# Reading a minibinder's interface with an Agenet domain

The surface we are looking at belongs to an Agenet domain-containing protein from Pentapetalae. It is a stretch of strands with adjoining loops, where hydrophobic side chains lie among charged and polar ones. A small helical binder covers it.

The target: MAFKLNDLVEICKKEERFSGVYYTAILLAAVGRKRYLVRYENRFNEDGSRFLTEAVDSDEIRPSPPQPSGYNFAVAERVEAFVDFAWRVGTVIRKVDPNYYVKLDCNGKEHHCPFFKVRRHLEWQNGTWLSPATGSESSQENRSERGDQPEDPGN

The starting binder: NNEDLPDGDYTMLELFERAGLTDRVLNYFEISEIAEMTRIYESGLSAKEKVAAFKRMKAKKFQ

Structure prediction before any mutation:
């Protein structure tokens, strides 16, 4: 459905380097067929003077995901961690209560994440929040020859 | 030029382009000013009049 002026939204750009990377933005205007003008909350323009404004495609926008607090994430669970100003898809590799070590898809590196910087990984498709683990059966993950290859490019 | 602006349905982005309101330029406008641009776009003005209004807003911002 249509987004409204001043909605807090998340942007995942189509470029491969932004796959699984979600930036928070404010919707400013509907500016064309499936085109919206947004202003980021934490991405700056080229000279660093103002937050970046750009037109984006509707398939790059999602609402803010539901945020029930108090999730207890398991090792191997697919999550999003807030690192370097964006929510980034990754996998919990270790728990050190109350925090997590998360391996990020975007750079393959482990990050120590406070619990409040970790949230459930959800995808927005056709007006619905989906868990990728629910949409993809847990397909016999005993492929021990190499690590799991979760190709979730932020669809 | 605006003289090649036949009657028809234009998106706001198409009129922005005609007025020189690129994303880089729009970055300097406040949220309230962009809301005014939306109000102008949704008005009963002709496309030519809307582009002229947008051009005036751009000129005022950068004088």
């Amino acid at each position: 459905m249509a987004f409204k002026l001043n909605d807090l939204v998340e942007i995942c750009k189509k470029e491969e380097r932004f796959s699984g990377v979600y930036y928070t933005a404010i919707l400013l205007a509907a500016v064309g067929r499936k085109r919206y003008l947004v202003r980021y909350e934490n991405r700056f323009n080229e000279d660093g003077s103002r937050f970046l404004t750009e037109a984006v495609d509707s398939d790059e926008i999602r609402p803010s995901p539901p945020q029930p607090s108090g999730y207890n994430f398991a090792v191997a669970e697919r999550v999003e961690a807030f690192v370097d100003f964006a929510w980034r898809v990754g996998t919990v590799i270790r728990k050190v209560d109350p925090n997590y070590y998360v391996k990020l898809d975007c750079n393959g590196k482990e990050h120590h994440c406070p619990f409040f910087k970790v949230r459930r990984h959800l995808e927005w498709q056709n007006g619905t929040w989906l868990s990728p683990a629910t949409g993809s059966e847990s397909s016999q993950e005993n492929r021990s020859e190499r690590g799991d290859q979760p190709e979730d490019p932020g669809n | 030029n605006n003289e090649d602006l036949p009657d028809g349905d234009y998106t706001m982005l198409e009129l922005f382009e005609r007025a020189g309101l690129t994303d880089r330029v729009l970055n300097y406008f406040e949220i309230s000013e962009i809301a005014e641009m939306t109000r102008i776009y949704e008005s009963g003005l002709s496309a030519k009049e809307k582009v002229a209004a947008f051009k005036r807003m751009k000129a005022k911002k950068f004088q």

All the structures and outcomes here are computed, and none is measured in an experiment. Each step applies one or more edits to the baseline, the best design so far, and is judged against it.

## The first two helices and their loops

We begin with M12A. In the binder's first helix, M12 rests against target V31, and their backbones share a hydrogen bond. In the M12A variant, predicted recognition of the target is far poorer. The model cannot place the binder reliably. Alanine keeps the backbone groups, so the methionine side chain probably matters in itself.

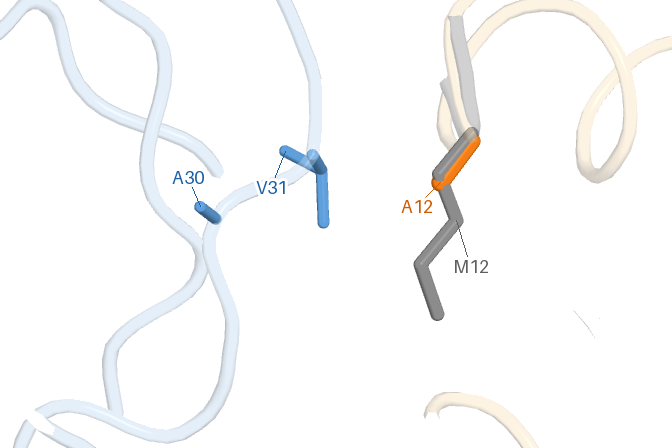
M12A laid onto the earlier pose near target A30 and V31, with the old side chain gray, the new one orange and target residues blue. Throughout, dashed lines are the polar contacts of just the one model drawn; the text follows the consensus of the predictions, so the two can differ.

Next we pair M12S with N27F. Besides M12 at target V31, this involves binder N27, which touches target N45 and hydrogen-bonds to R50, F51 and T53. For this variant, the interface is predicted to bind far worse. No dependable pose emerges. Shortening M12 again could be enough, as could putting a ring into a polar network.

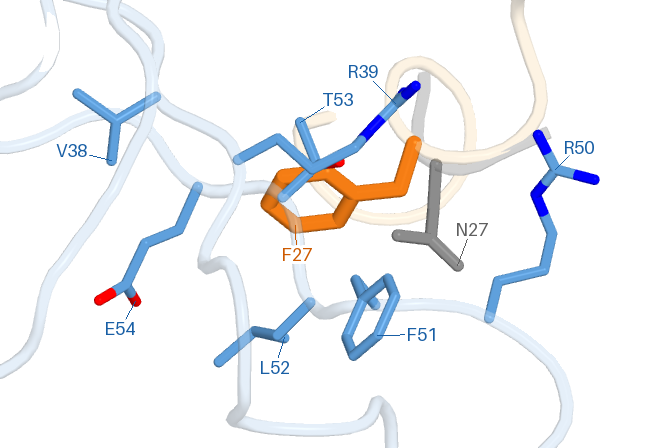
N27F laid onto the earlier pose, near target R39, R50, F51 and T53.

Now take D23Y. Binder D23, in the second helix, lies against target E54 and hydrogen-bonds to the backbone of A55. Per the model, D23Y probably impairs recognition severely. The binder's placement becomes uncertain, perhaps because a bulky ring cannot reproduce the carboxylate's hydrogen bond.

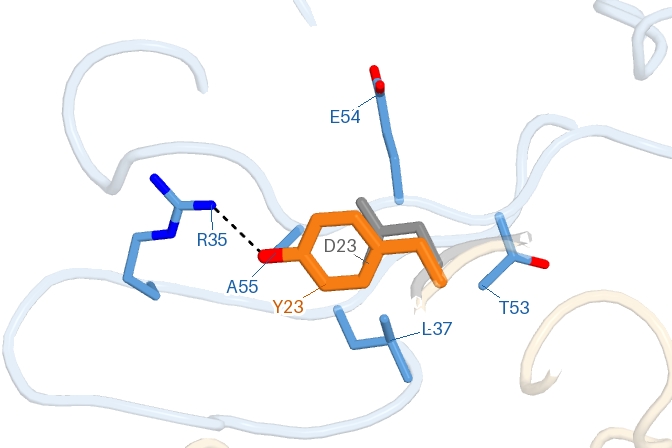
D23Y near target R35, E54 and A55.

The next step combines L13M and N27F. Binder L13 touches target V31 and bonds to it backbone to backbone, while N27 has its polar links around target T53. In this variant, modelled recognition is much poorer. Again there is no trustworthy pose. Phenylalanine at 27 is a recurring suspect, though we have not seen it alone.

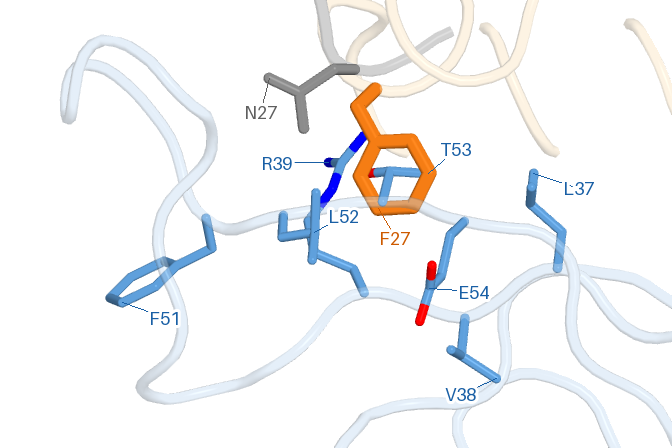
N27F laid onto the earlier pose, near target R39, F51 and T53.

With T11F we move to the loop before the first helix, where binder T11 meets target G32. For the T11F variant, the interface is expected to bind far worse. The phenylalanine keeps G32 and also reaches target R33, so added contact is no guarantee of a gain. A large hydrophobic ring may suit this charged neighborhood poorly.

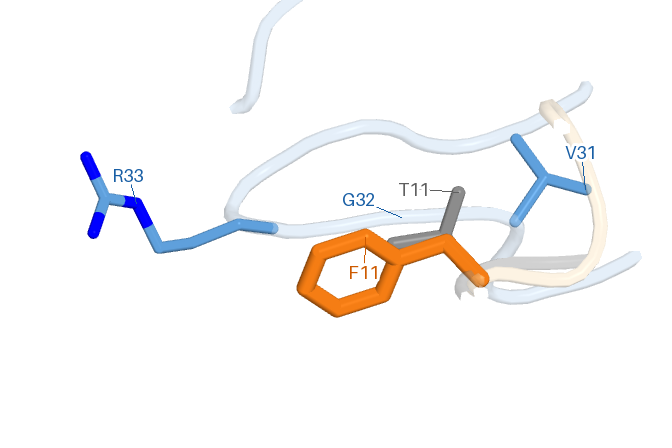
T11F beside target V31, G32 and R33.

Y28P and E30Y both concern target R50: binder Y28 leans on it, and E30 forms a salt bridge with it. Per the model, the pair probably weakens recognition greatly. The complex has no well-defined arrangement. Proline may distort the end of the second helix and tyrosine removes the charge pairing, but we cannot separate the two effects.

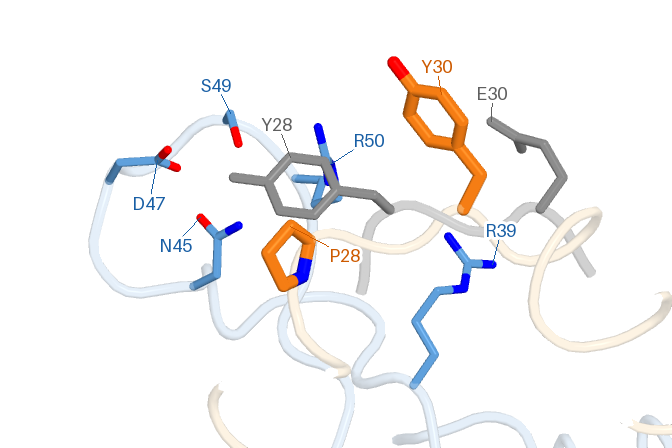
Y28P and E30Y near target R39, S49 and R50.

Then come M12W and I31V. Binder M12 sits at target V31, and binder I31, in the third helix, covers target L28. In this variant, computed recognition is far poorer. The model settles on no reliable pose. Tryptophan could be too bulky, or valine too short to cover the leucine.

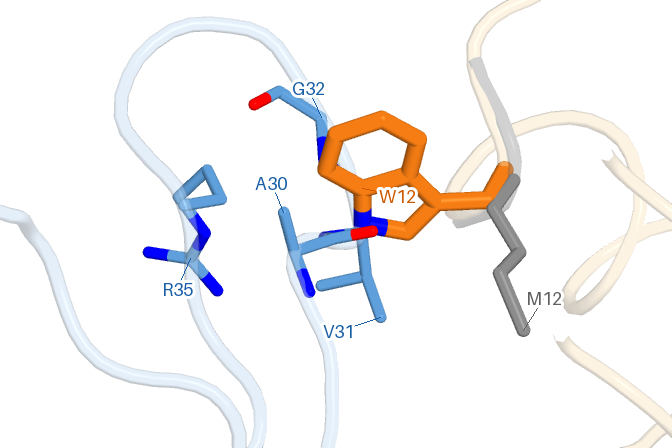
M12W laid onto the earlier pose, near target A30, V31, G32 and R35.

Now consider L13W with D23E. Binder L13 contacts target V31, and D23 contacts target E54 and the A55 backbone. For this variant, the interface is predicted to bind better, and it becomes the baseline. W13 keeps the V31 contacts and extends to A55. E23 retains its hydrogen bond, although its negative charge sits close to E54. Broader coverage by tryptophan is a plausible reason, but neither edit is tested alone.

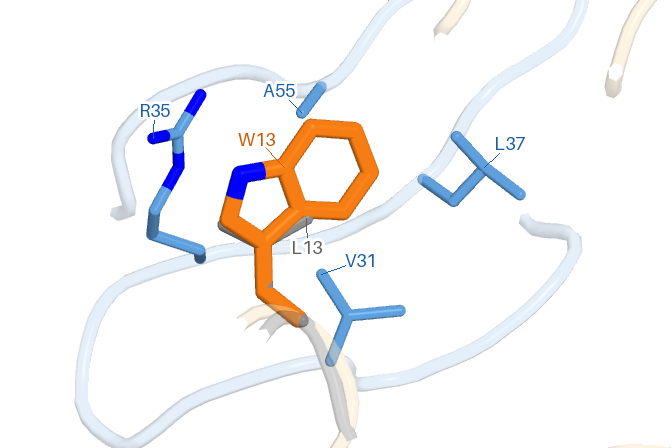
L13W among target V31, R35, L37 and A55.

## Around target G32, L37 and R50

We turn to F16Y and L26H. Binder F16 only grazes target V31, while binder L26 lies against target L37 and uses its backbone to hydrogen-bond to R39. Per the model, these edits probably damage recognition badly. No convincing pose remains. Both add polarity to hydrophobic side chains, which could disturb the interface or the binder's own core.

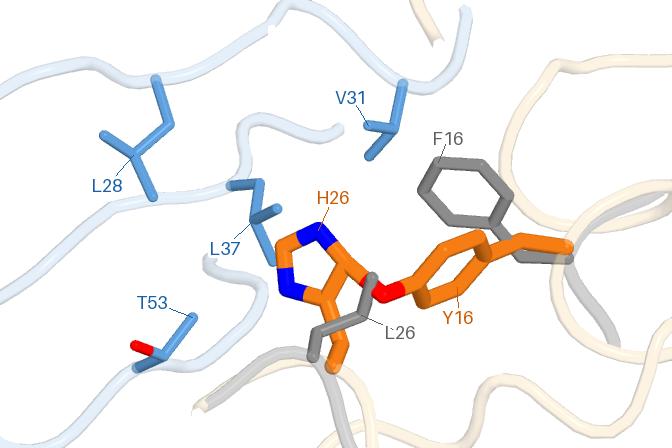
L26H and F16Y laid onto the earlier pose, near target L28, V31, L37 and T53.

T11D returns us to the binder threonine at target G32. In the T11D variant, predicted recognition is better, so we carry it forward. Aspartate still touches G32, and farther away binder N27 gains a hydrogen bond to target N45 while losing one to the T53 backbone. The negative charge may suit nearby target R33 and R35, although no salt bridge appears. Aspartate is also good at capping the start of a helix.

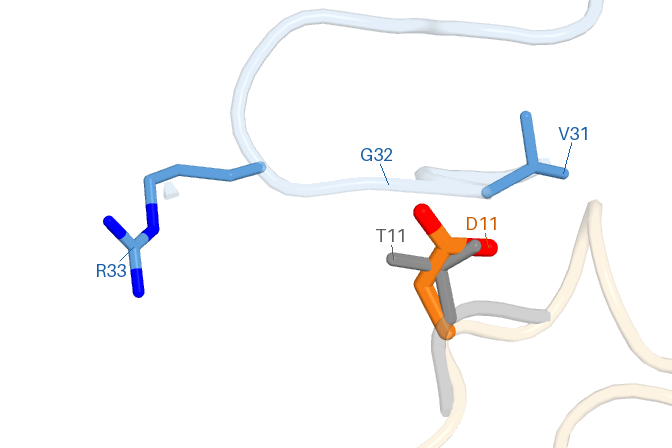
T11D beside target V31, G32 and R33.

Next are L26V and N27Q. Binder L26 covers target L37, and N27 hydrogen-bonds to target R39, N45, R50, F51 and T53. For this variant, the modelled interface binds far worse. Valine keeps leucine's partners, and binder W13 now reaches L37 too, but glutamine loses the bonds to F51 and T53. The longer amide may fit badly, or the branched valine may strain the helix.

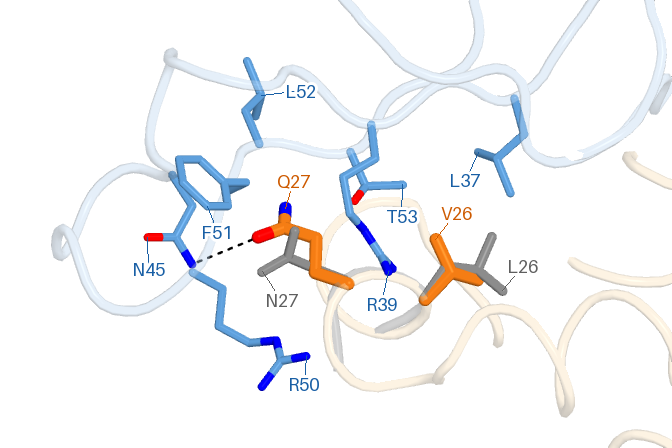
N27Q and L26V near target L37, R39, N45, F51 and T53.

Now we try R24H with N27S. Binder R24, initially salt-bridged to target E46, hardly reaches it in this baseline, and N27 holds the network just described. Per the model, the pair probably enhances recognition, and both edits join the baseline. H24 only brushes target N45 and D47. S27 touches R50 and keeps the backbone bond to it, giving up the other hydrogen bonds. That network is evidently dispensable here, and the contacts alone do not explain the gain.

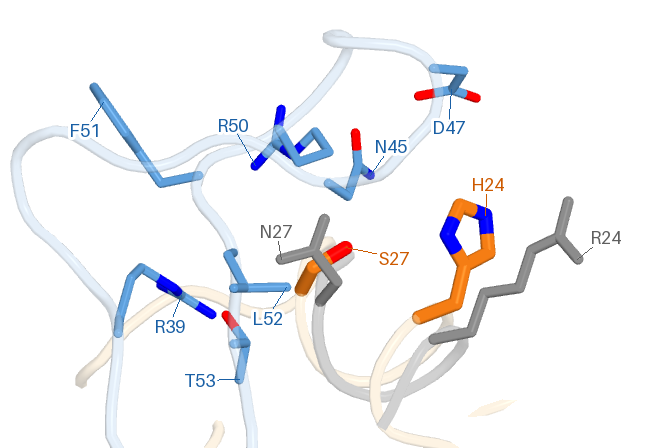
N27S and R24H near target N45, D47, R50 and T53.

## The third helix and the neighboring contacts

A35I changes a binder alanine in the third helix that lies just within reach of target L5. In the A35I variant, computed recognition is poorer. Isoleucine makes firmer contact with L5, but binder I31 loses its own contact there. The larger side chain seems to displace a neighbor that already does the job.

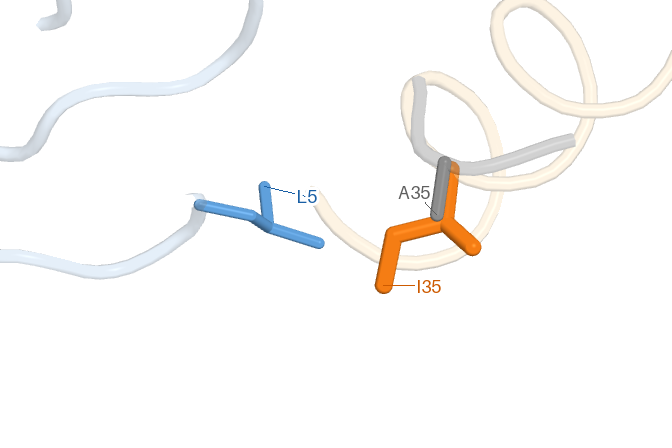
A35I beside target L5.

D11R and Y28A alter separate sites, with binder D11 at target G32 and Y28 against target R50. For this variant, the interface is expected to bind much worse. The model offers no credible placement. Arginine brings positive charge toward a basic stretch of the target, and alanine takes away the ring beside R50, so either could be responsible.

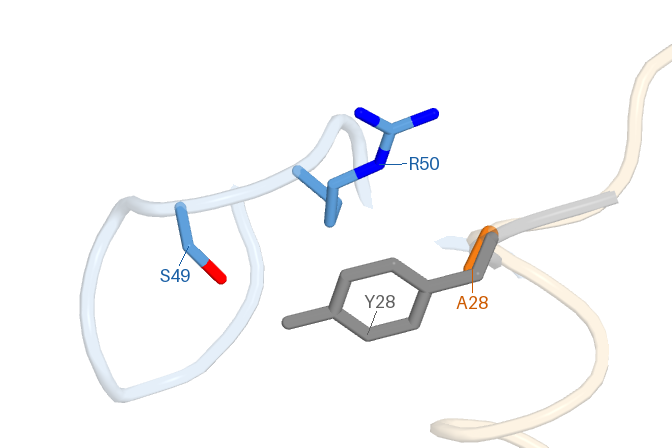
Y28A laid onto the earlier pose, near target S49 and R50.

Next we pair L26I with E30I. Binder L26 contacts target L37 and R39, while E30 by now only skims R39 and R50. Per the model, these edits probably reduce recognition sharply. Binder I26 keeps leucine's partners and I30 is marginally in touch with R39, but S27 loses target R50 and binder I34 loses L37. Altered branching or the missing negative charge may shift the binder.

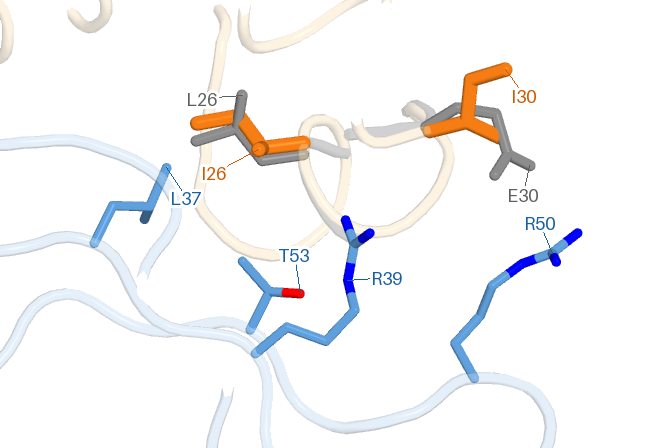
L26I and E30I near target L37, R39, R50 and T53.

I31F and I34L both lie in the third helix. Binder I31 covers target L5 and L28, and I34 covers L28 and L37. In this variant, predicted recognition is far poorer. Those contacts all persist, and F31 adds target N6, so the contacts give no clear explanation. Side-chain shape may matter as much as hydrophobicity here.

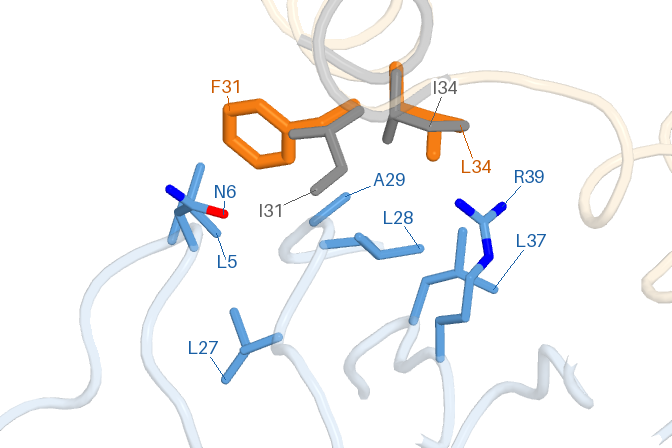
I31F and I34L near target L5, N6, L28 and L37.

L26A examines on its own the binder leucine that meets target L37 and R39. For the L26A variant, the interface is predicted to bind worse. The backbone bond to R39 survives, but the L37 contact goes, and binder S27 no longer rests against R50. This suggests that leucine supplies useful hydrophobic contact and helps seat its neighbor.

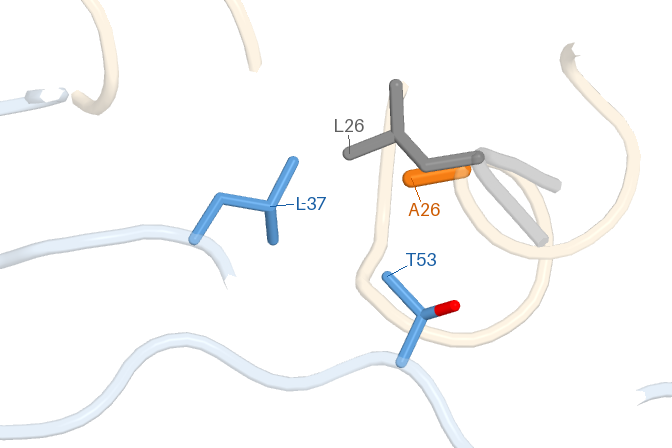
L26A beside target L37 and T53.

Now take W13F and S27Q. Binder W13 spans target V31, R35 and A55, with a backbone bond to V31, and S27 sits at target R50. Per the model, the pair probably impairs recognition greatly. F13 keeps those neighbors and adds L37, but loses the backbone bond. Q27 trades R50 for a hydrogen bond to N45. Binder E23 is also no longer close to the charge of target E54, which apparently cannot offset the loss of the backbone bonds.

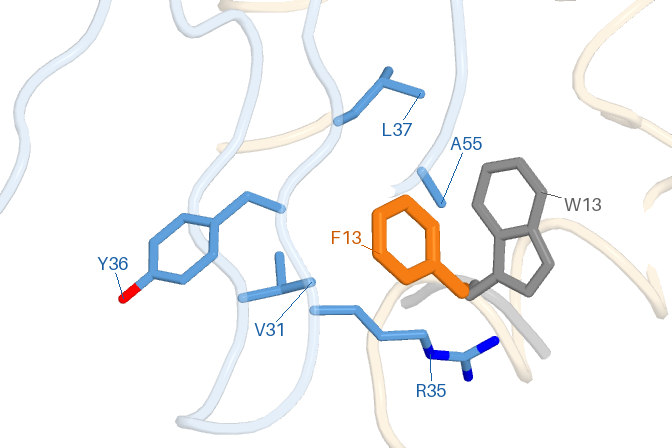
W13F among target V31, R35, L37 and A55.

S27I changes just the binder serine that touches target R50 and bonds to it through the backbone. In the S27I variant, modelled recognition is far poorer. Isoleucine contacts target N45, R50 and T53, but the hydrogen bond is gone. A branched hydrophobic group probably holds the backbone out of position at this polar site.

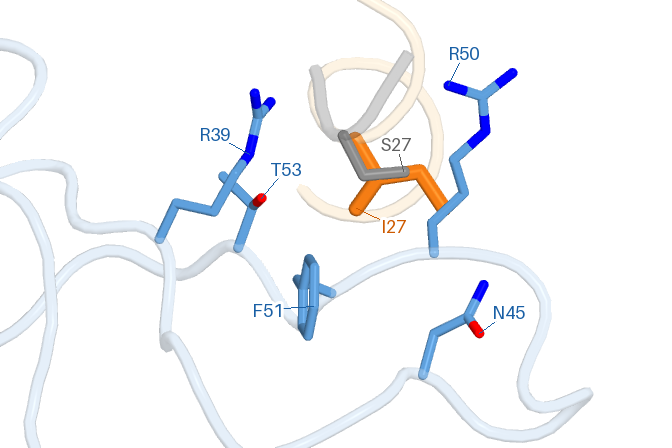
S27I near target N45, R50, F51 and T53.

## What this surface asks of a binder

The best design is the baseline carrying T11D, L13W, D23E, R24H and N27S. It is predicted to bind far better than the starting binder, and the model is confident in its interface.

Its sequence: NNEDLPDGDYDMWELFERAGLTEHVLSYFEISEIAEMTRIYESGLSAKEKVAAFKRMKAKKFQ

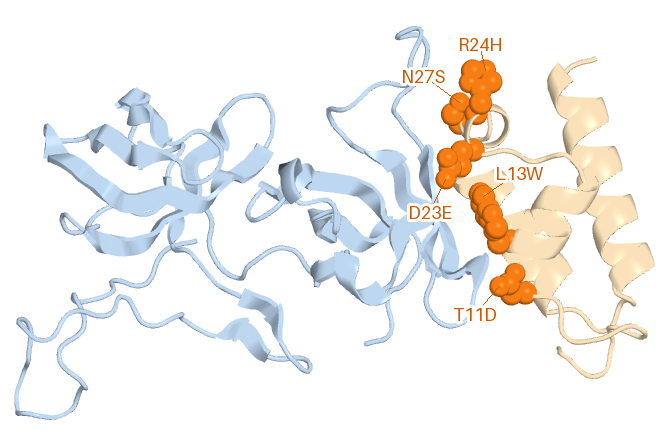
The whole final complex, with the target pale blue, the binder pale orange and side chains that differ from the start as orange spheres.

The predictions favor a binder that holds this surface through backbone hydrogen bonds, from binder M12 and W13 to target V31, from L26 and F29 to target R39, and from S27 to target R50. Around these they favor fitted hydrophobic side chains: methionine at 12, tryptophan at 13, leucine at 26 against target L37, and isoleucines at 31 and 34 over target L28. Binder Y28 also stays against R50.

At the polar positions they favor aspartate at binder 11, an acidic side chain at 23 that reaches the target A55 backbone, and a small polar residue at 27. The support for W13, E23, H24 and S27 as improvements comes from paired edits, so their separate shares remain unknown.

They argue against aromatic rings at binder 11 and 23, alanine at 12 or 26, and isoleucine at 27 or 35. Above all, they disfavor extra contact that costs a backbone hydrogen bond or displaces a well-placed neighbor.